# A nanobody against a Lachnospiraceae multidrug transporter

Multidrug transporter target: MDIRKQDWKLFREKVPEWQELYMEKLLKQYIALLSDESSYASKRFWKLDEKIKKDKRTPGVQLQLDKSEMEIDTAHLIMDGAITLDDLSDFSKEFQDTVNSLIERFN

Starting nanobody, numbered sequentially: QVQLVESGGGSVQAGGSLRLSCAASGSTSSIAAMGWFRQAPGKEREGVAALSTYNGDTYYADSVKGRFTVSLDNAKNTVYLQMNSLKPEDTALYYCAALKAFTYPNINPENYDYWGQGTQVTVSA

Predicted structure:
């Protein structure tokens, strides 16, 4: 039995849930951005455009689903604030340690 | 729980056309990508075409690009594979597959969680 295969199956099960919750958080950010009347309407409009374009390129919104990138994608999900280390509790210790190590290197 | 049922397979002569359908049922609102795969006798299963259901982006294997078209009818939760200019090399059991993660379209079978039983396509010379 391959522990990494089990982690990959779990990743594929969890990611849709993580993405839905993250996009809810992003929607709240967009509402706040658009509601900031201290900024001109045109600036808010184009800032939203830029933000959506950037957010679409994050794993919390859509990702290149690839087993070899699983730990890196998870590290980015944590760094982007989509999930926390506590969300990894059902993954293997090896997976959690690798993701922790990646987060430390990316900071 | 997602169930996938393929239809539209059959026998056709080289140069002909077929249209495969894959009807999804169950928890279909959670499907974010659907794809077509095929397996010929004695060969490994390979990806043919895929579509991201949320934005319509598509991806095709090089061997079918320009001849096959994948499309989606959201109202019916049905994905189609229009196969034109068929060749004997296209002979295979064709499978529909689905996954829930929001992903760029991909044809890697390891990414797909839900699979149909397959429909046979036979292209005679």
């Amino acid at each position: 039995m391959d522990i990494r295969k089990q982690d990959w199956k779990l990743f594929r099960e969890k990611v849709p849930e993580w993405q839905e919750l993250y996009m809810e958080k992003l929607l709240k950010q967009y509402i706040a951005l658009l509601s900031d009347e201290s900024s001109y309407a045109s600036k808010r409009f184009w800032k939203l455009d830029e933000k959506i374009k950037k957010d679409k390129r994050t794993p919390g919104v859509q990702l290149q689903l690839d087993k070899s990138e699983m730990e890196i994608d998870t590290a980015h999900l944590i760094m982007d604030g989509a999930i926390t280390l506590d969300d990894l509790s059902d993954f293997s210790k090896e997976f959690q340690d690798t993701v922790n190590s990646l987060i430390e290197r990316f900071n | 729980q997602v169930q996938l049922v393929e239809s539209g397979g059959g026998s056709v002569q080289a140069g002909g056309s077929l249209r495969l359908s894959c009807a999804a049922s169950g928890s279909t609102s959670s499907i974010a990508a659907m794809g077509w795969f095929r397996q010929a006798p004695g060969k490994e299963r390979e990806g043919v075409a895929a579509l991201s259901t949320y934005n319509g982006d598509t991806y095709y294997a090089d061997s079918v690009k320009g001849r096959f078209t994948v499309s989606l009818d959201n109202a019916k939760n049905t994905v189609y594979l229009q196969m034109n200019s068929l060749k004997p090399e296209d002979t295979a059991l064709y499978y529909c597959a689905a996954l829930k993660a929001f992903t760029y379209p991909n044809i890697n079978p390891e990414n797909y969680d839900y699979w149909g039983q397959g429909t046979q396509v036979t292209v005679s010379a």

All structures and binding changes here are computed predictions, unconfirmed by measurement.

## The CDR3 contact surface

The binder's Phe102 rests against target Gln19, Met23 and Gln62, while its Asp113 forms a salt bridge with target Arg12. If this starting baseline acquires p.Phe102Pro + p.Asp113Asn, which way does binding move?

Sharply downward, by prediction, with no reliable pose. Proline may disrupt the backbone hydrogen bonds to target Gln19 and Leu63, and asparagine lacks the charge for a salt bridge.

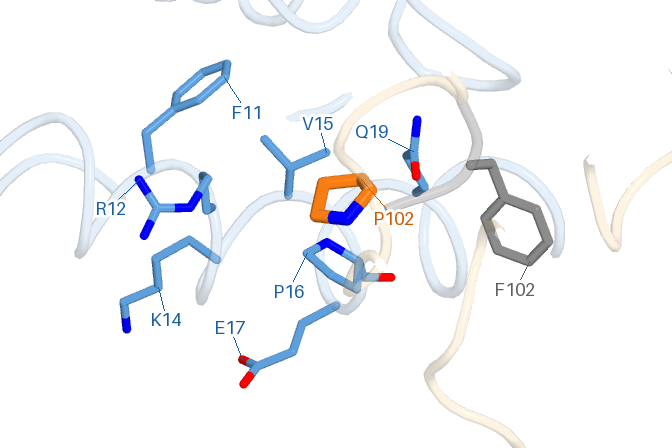
The p.Phe102Pro edit laid onto the earlier pose near target Val15, Pro16 and Gln19, with the old side chain gray, the new orange and the target blue. Dashes in these pictures mark polar contacts in a single prediction; the text follows the consensus of the predictions, so the two can differ.

Binder Thr103 hydrogen-bonds to the target backbone at Leu63 and Leu65, binder Asn111 does so at Leu65, and binder Asn106 lacks a steady partner. Is binding worse or better with p.Thr103Val + p.Asn106Thr + p.Asn111Asp?

Much worse, the prediction says. No dependable complex emerges to show which edit is responsible.

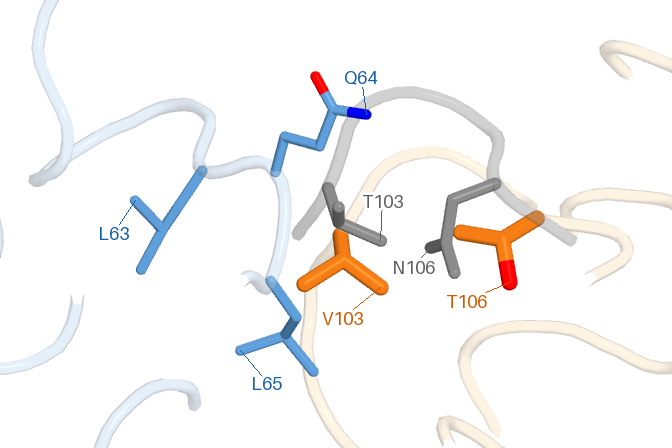
Edits p.Thr103Val + p.Asn106Thr beside target Leu63, Gln64 and Leu65.

Near Phe102, the binder's Tyr104 lies along target Gln62, Leu63 and Gln64, pairing backbones with Leu63. What is the consequence of p.Phe102Trp + p.Tyr104Gln?

Greatly reduced predicted binding, with placement uncertain. Tryptophan may be too bulky, while glutamine gives up a flat packing surface.

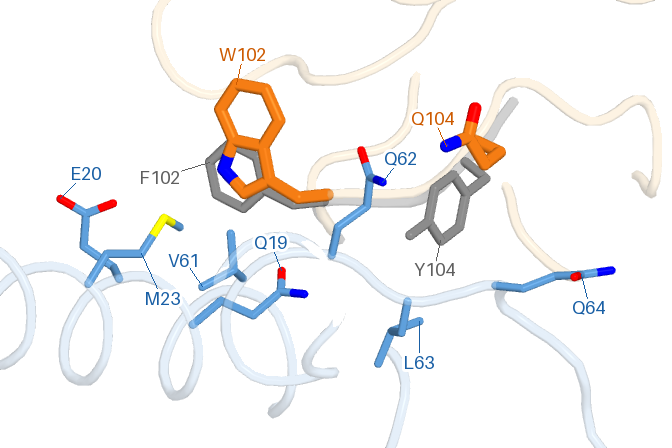
Edits p.Phe102Trp + p.Tyr104Gln near target Gln19, Met23 and Gln62.

Binder Glu110 only grazes target Trp8, Arg12 and Lys67, whereas binder Phe102 sits against target Met23. Given p.Phe102Tyr + p.Glu110Gln, where does binding go?

Far downward in the model. Tyr102 gains a hydrogen bond to target Glu20, but binder Thr103 and Tyr104 lose theirs to target Leu65 and Leu63, respectively. Accommodating the hydroxyl may pull CDR3 out of register.

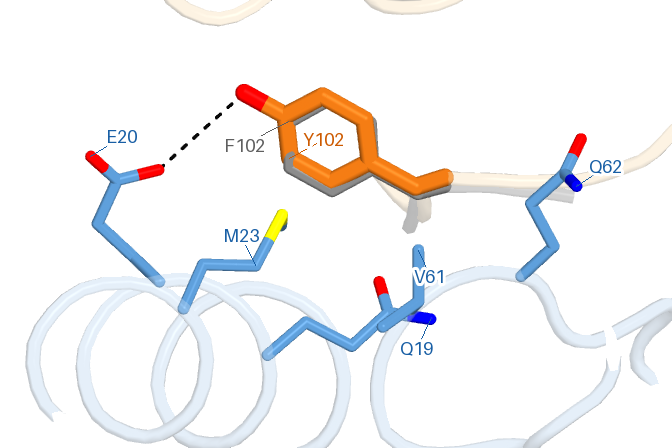
Edit p.Phe102Tyr beside target Gln19, Glu20 and Met23.

## Around target Gln62 and Leu65

Tyr54 in CDR2 hydrogen-bonds to target Gln62, which binder Tyr104 also touches. Does p.Tyr54Gln + p.Tyr104Asn make binding worse or better?

Far worse is the expectation, and no trustworthy pose results. Smaller amides may cover this target loop less well than rings.

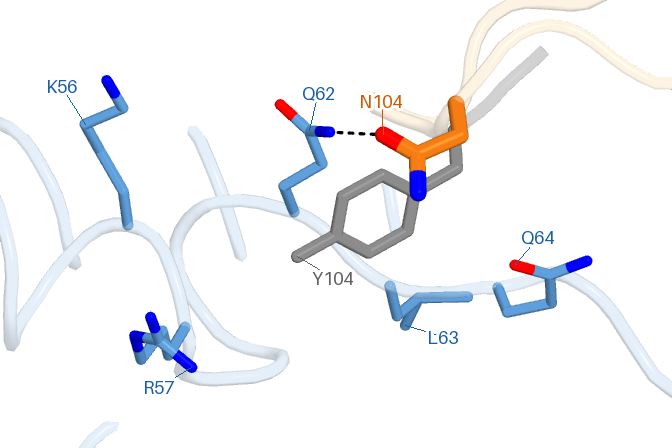
Edit p.Tyr104Asn near target Gln62, Leu63 and Gln64.

Binder Phe102 and Thr103 both hydrogen-bond to target Leu63. How would you summarise the effect of p.Phe102Val + p.Thr103Leu?

Much weaker computed binding, without a clear docking position. Valine probably cannot reach across to target Met23 as phenylalanine does, though leucine may contribute.

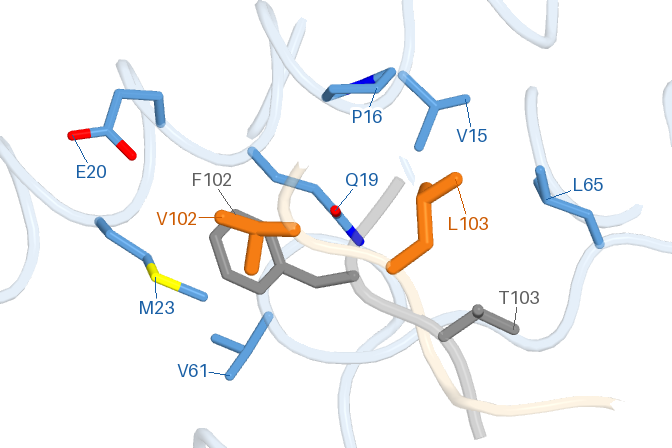
Edits p.Phe102Val + p.Thr103Leu near target Gln19, Met23 and Leu65.

The binder's Phe102 and Tyr104 both meet target Gln62, while its Glu110 is peripheral. Suppose the baseline takes p.Phe102Trp + p.Tyr104Phe + p.Glu110Pro: which way does binding shift?

Steeply downward, as modelled, leaving the contacts unresolved. Keeping aromatic rings is apparently insufficient here; ring size, the missing hydroxyl or proline's rigidity could each matter.

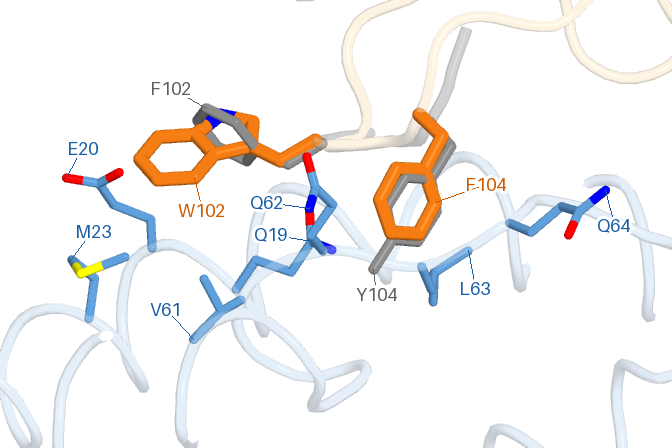
Edits p.Phe102Trp + p.Tyr104Phe near target Met23, Gln62 and Gln64.

Binder Tyr54, Asn111 and Asp113 make polar contacts with target Gln62, Leu65 and Arg12, respectively. Is p.Tyr54Ile + p.Asn111Asp + p.Asp113Ser worse or better for binding?

Predicted to be much worse, with no credible pose. Serine cannot keep the salt bridge, and the new aspartate may sit poorly against the target's nonpolar Leu65.

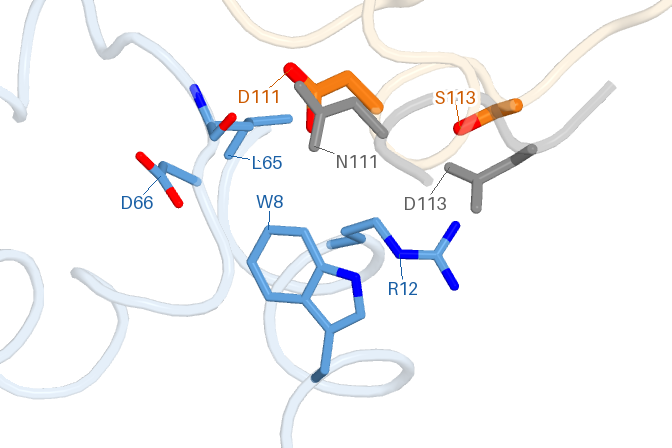
Edits p.Asn111Asp + p.Asp113Ser near target Arg12, Leu65 and Asp66.

Binder Tyr54 and Asn111 hydrogen-bond to target Gln62 and Leu65, respectively. If the baseline acquires p.Tyr54Phe + p.Asn111Ala, where does binding head?

Upward, by prediction, and this becomes the baseline. Phe54 only brushes target Gln62, while Ala111 packs against target Leu65. Binder Thr103 loses its hydrogen bonds, but binder Asn106 now bonds to the target backbone at Gln64 and Leu65. The small alanine may let CDR3 resettle, although neither edit is tested alone.

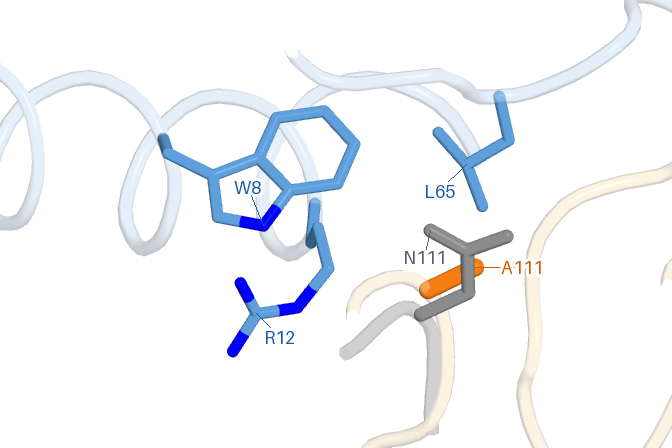
Edit p.Asn111Ala beside target Trp8, Arg12 and Leu65.

Binder Thr103 now leans on target Leu63 and Leu65, and binder Tyr104 still spans target Gln62 to Gln64. Does binding worsen or improve with p.Thr103Leu + p.Tyr104Met?

It is expected to worsen greatly, and the pose is unresolved. Leucine may crowd the site, and flexible methionine may replace a ring poorly.

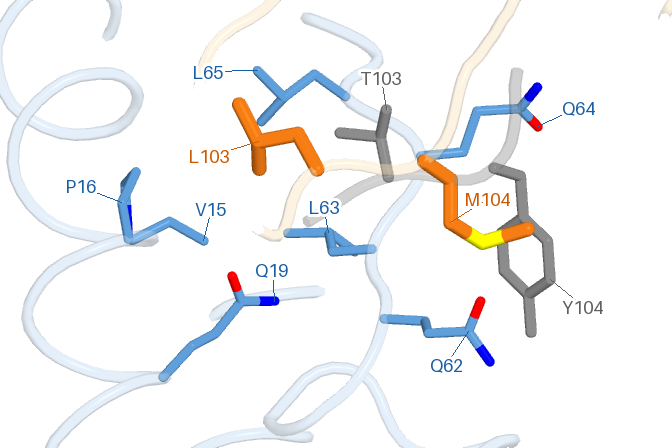
Edits p.Thr103Leu + p.Tyr104Met near target Gln62, Leu63 and Leu65.

Binder Tyr104 pairs with target Leu63, Glu110 has a backbone hydrogen bond to target Trp8, and Ala111 touches target Leu65. What follows from p.Tyr104Trp + p.Glu110Asp + p.Ala111Ile?

Greatly reduced modelled binding. Trp104 keeps tyrosine's contacts and Ile111 adds target Trp8, but Asp110 loses the hydrogen bond. Binder Leu99, Ala101 and Asn106 also lose contacts, suggesting that added bulk displaces CDR3.

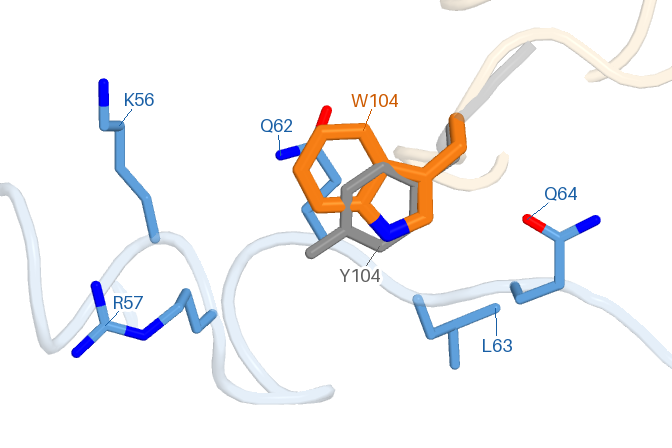
Edit p.Tyr104Trp near target Lys56, Arg57 and Gln62.

Binder Phe102 nestles against target Gln19 and Met23, while binder Asn108 hardly reaches target Asp66. Which direction does binding take with p.Phe102Leu + p.Asn108Val?

Far downward, computationally, with no convincing placement. Hydrophobicity alone may not substitute for the phenyl ring's shape.

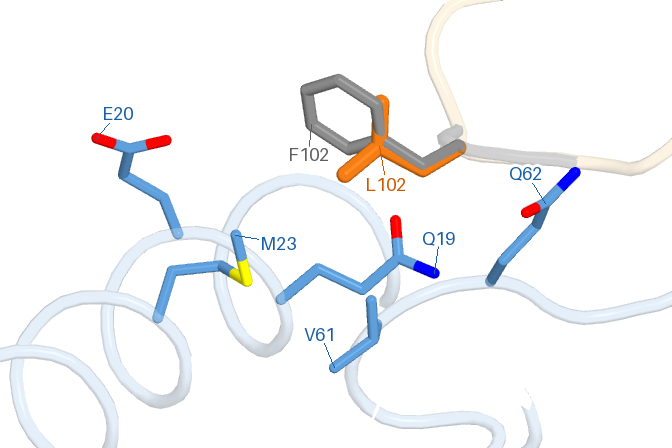
Edit p.Phe102Leu beside target Gln19, Met23 and Gln62.

Binder Leu99 touches target Leu65, Ala101 meets target Val15 and Pro16, and Asn106 bonds to the target loop's backbone. Is binding worse or better with p.Leu99Tyr + p.Ala101Gly + p.Asn106Phe?

Much worse in the prediction, which gives no dependable arrangement. Phenylalanine cannot make the amide's hydrogen bonds, and glycine may loosen CDR3.

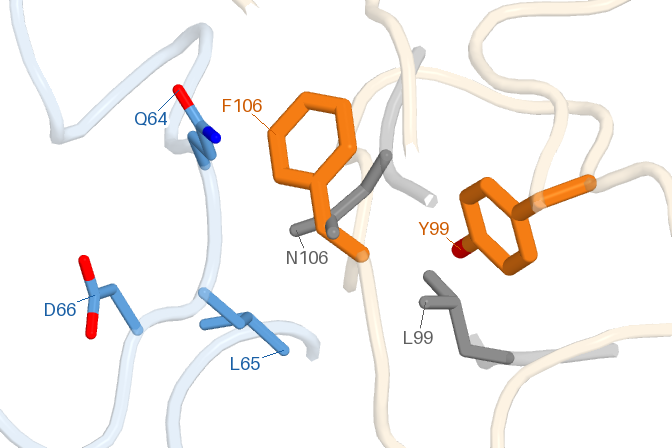
Edits p.Leu99Tyr + p.Asn106Phe near target Gln64, Leu65 and Asp66.

## The target loop and the interface rim

Binder Ser30 and Ser52 lack steady target contacts, while Asn106 bonds to target Gln64 and Leu65. What does p.Ser30Ile + p.Ser52Asn + p.Asn106Gln do to binding?

Predicted binding is enhanced, and these edits join the baseline. Ile30 makes no steady contact and Asn52 skims target Gln62. Gln106 packs against target Gln64 and Leu65, still bonding to the latter's backbone, so its extra length may help. Binder Lys100 gains a salt bridge to target Glu13 and Asn108 a hydrogen bond to target Leu65, though binder Leu99 and Ala101 lose their packing.

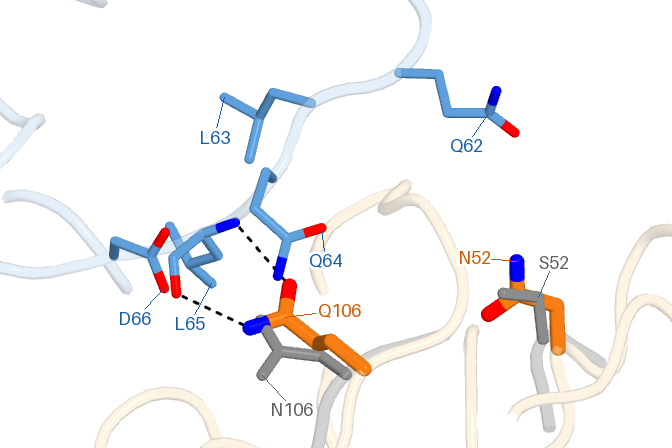
Edits p.Ser52Asn + p.Asn106Gln near target Gln62, Gln64 and Leu65.

Binder Asn55 grazes target Gln62, and Thr103 rests on target Leu63 and Leu65. Should the baseline acquire p.Asn55Gly + p.Thr103Val, which way does binding move?

Upward in the model, and both edits are kept. Val103 touches target Leu65, and Gly55 has no steady partner. Binder Phe54 settles onto target Gln62, while Tyr104 leaves target Gln64. Threonine's hydroxyl no longer bonds to the target in the preceding design, so similarly sized, nonpolar valine plausibly suits the site.

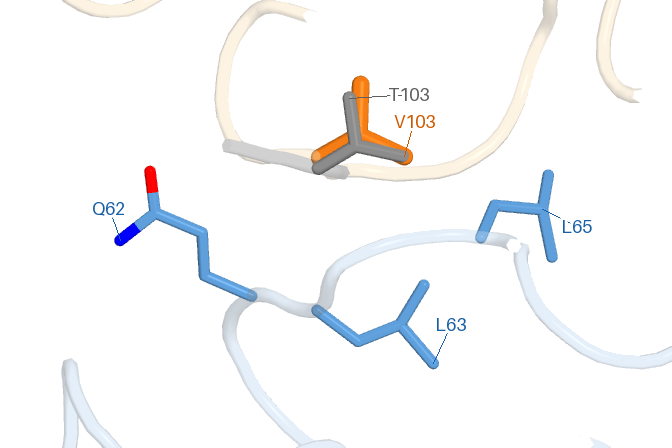
Edit p.Thr103Val beside target Gln62, Leu63 and Leu65.

Binder Gln106 and Ala111 contact target Leu65, while Glu110 engages target Trp8, close to the target's like-charged Asp66. What is the binding consequence of p.Gln106Ser + p.Glu110Val + p.Ala111Val?

A large predicted reduction. Ser106 and Val110 scarcely reach the target, and binder Asn108 loses its bond to target Leu65. These losses apparently outweigh several gains, including Val111 packing against target Trp8.

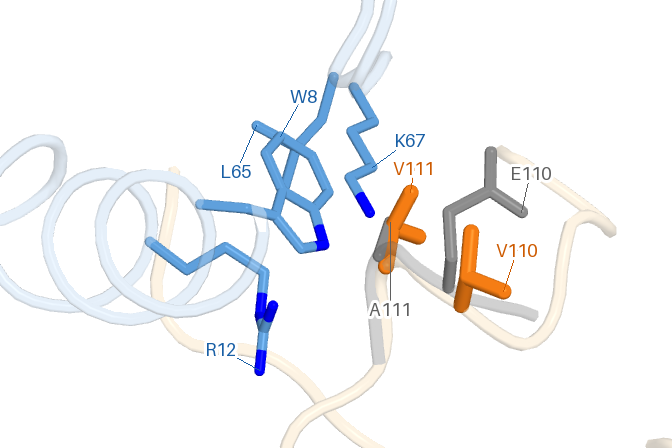
Edits p.Glu110Val + p.Ala111Val near target Trp8, Arg12 and Leu65.

Binder Tyr104 and Gln106 together cover target Gln62 through Leu65. Does p.Tyr104His + p.Gln106Met leave binding worse or better?

Far worse, as computed. Neither new residue holds a steady contact, and binder Phe54 and Asn108 lose contacts with target Gln62 and Leu65, respectively. A smaller ring and a missing amide probably release the target loop.

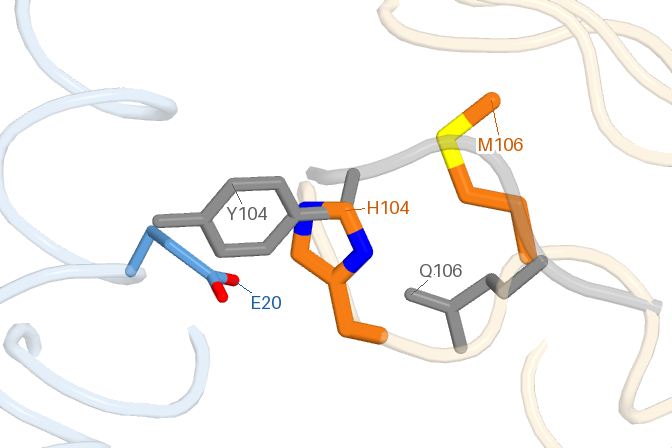
Edits p.Tyr104His + p.Gln106Met with target Glu20, the old binder laid onto the new pose.

## The whole interface

The best design carries p.Ser30Ile + p.Ser52Asn + p.Tyr54Phe + p.Asn55Gly + p.Thr103Val + p.Asn106Gln + p.Asn111Ala and is predicted to bind far better than the start.

Final sequence: QVQLVESGGGSVQAGGSLRLSCAASGSTSIIAAMGWFRQAPGKEREGVAALNTFGGDTYYADSVKGRFTVSLDNAKNTVYLQMNSLKPEDTALYYCAALKAFVYPQINPEAYDYWGQGTQVTVSA

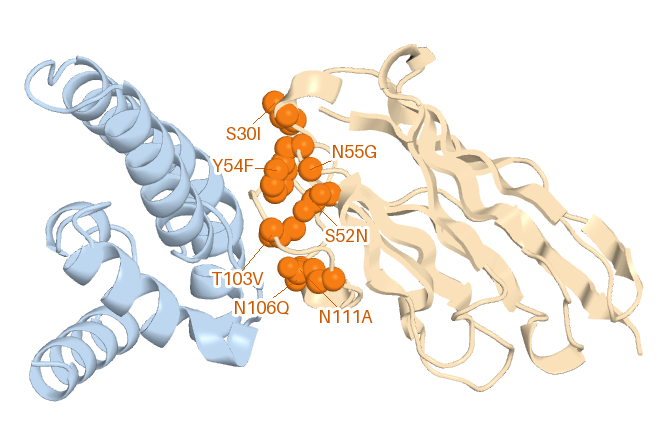
The final complex, with the target pale blue, the binder pale orange and side chains differing from the start as orange spheres.

The predictions favor a CDR3 that follows the target loop from Gln62 to Asp66. Binder Phe102 and Tyr104 supply rings for packing and pair backbones with target Leu63. The amides of binder Gln106 and Asn108 suit the backbone of target Leu65, against which the binder's compact, nonpolar Val103 and Ala111 pack. At the rim, binder Phe54 covers target Gln62, Glu110 meets target Trp8, and binder Lys100 and Asp113 complement the charges of target Glu13 and Arg12.

The predictions disfavor designs that replace binder Phe102, Tyr104 or Asp113, drop the amide at 106, put leucine at 103, or put aspartate or branched side chains at 111. Every round combines edits, so these preferences for individual positions remain inferences.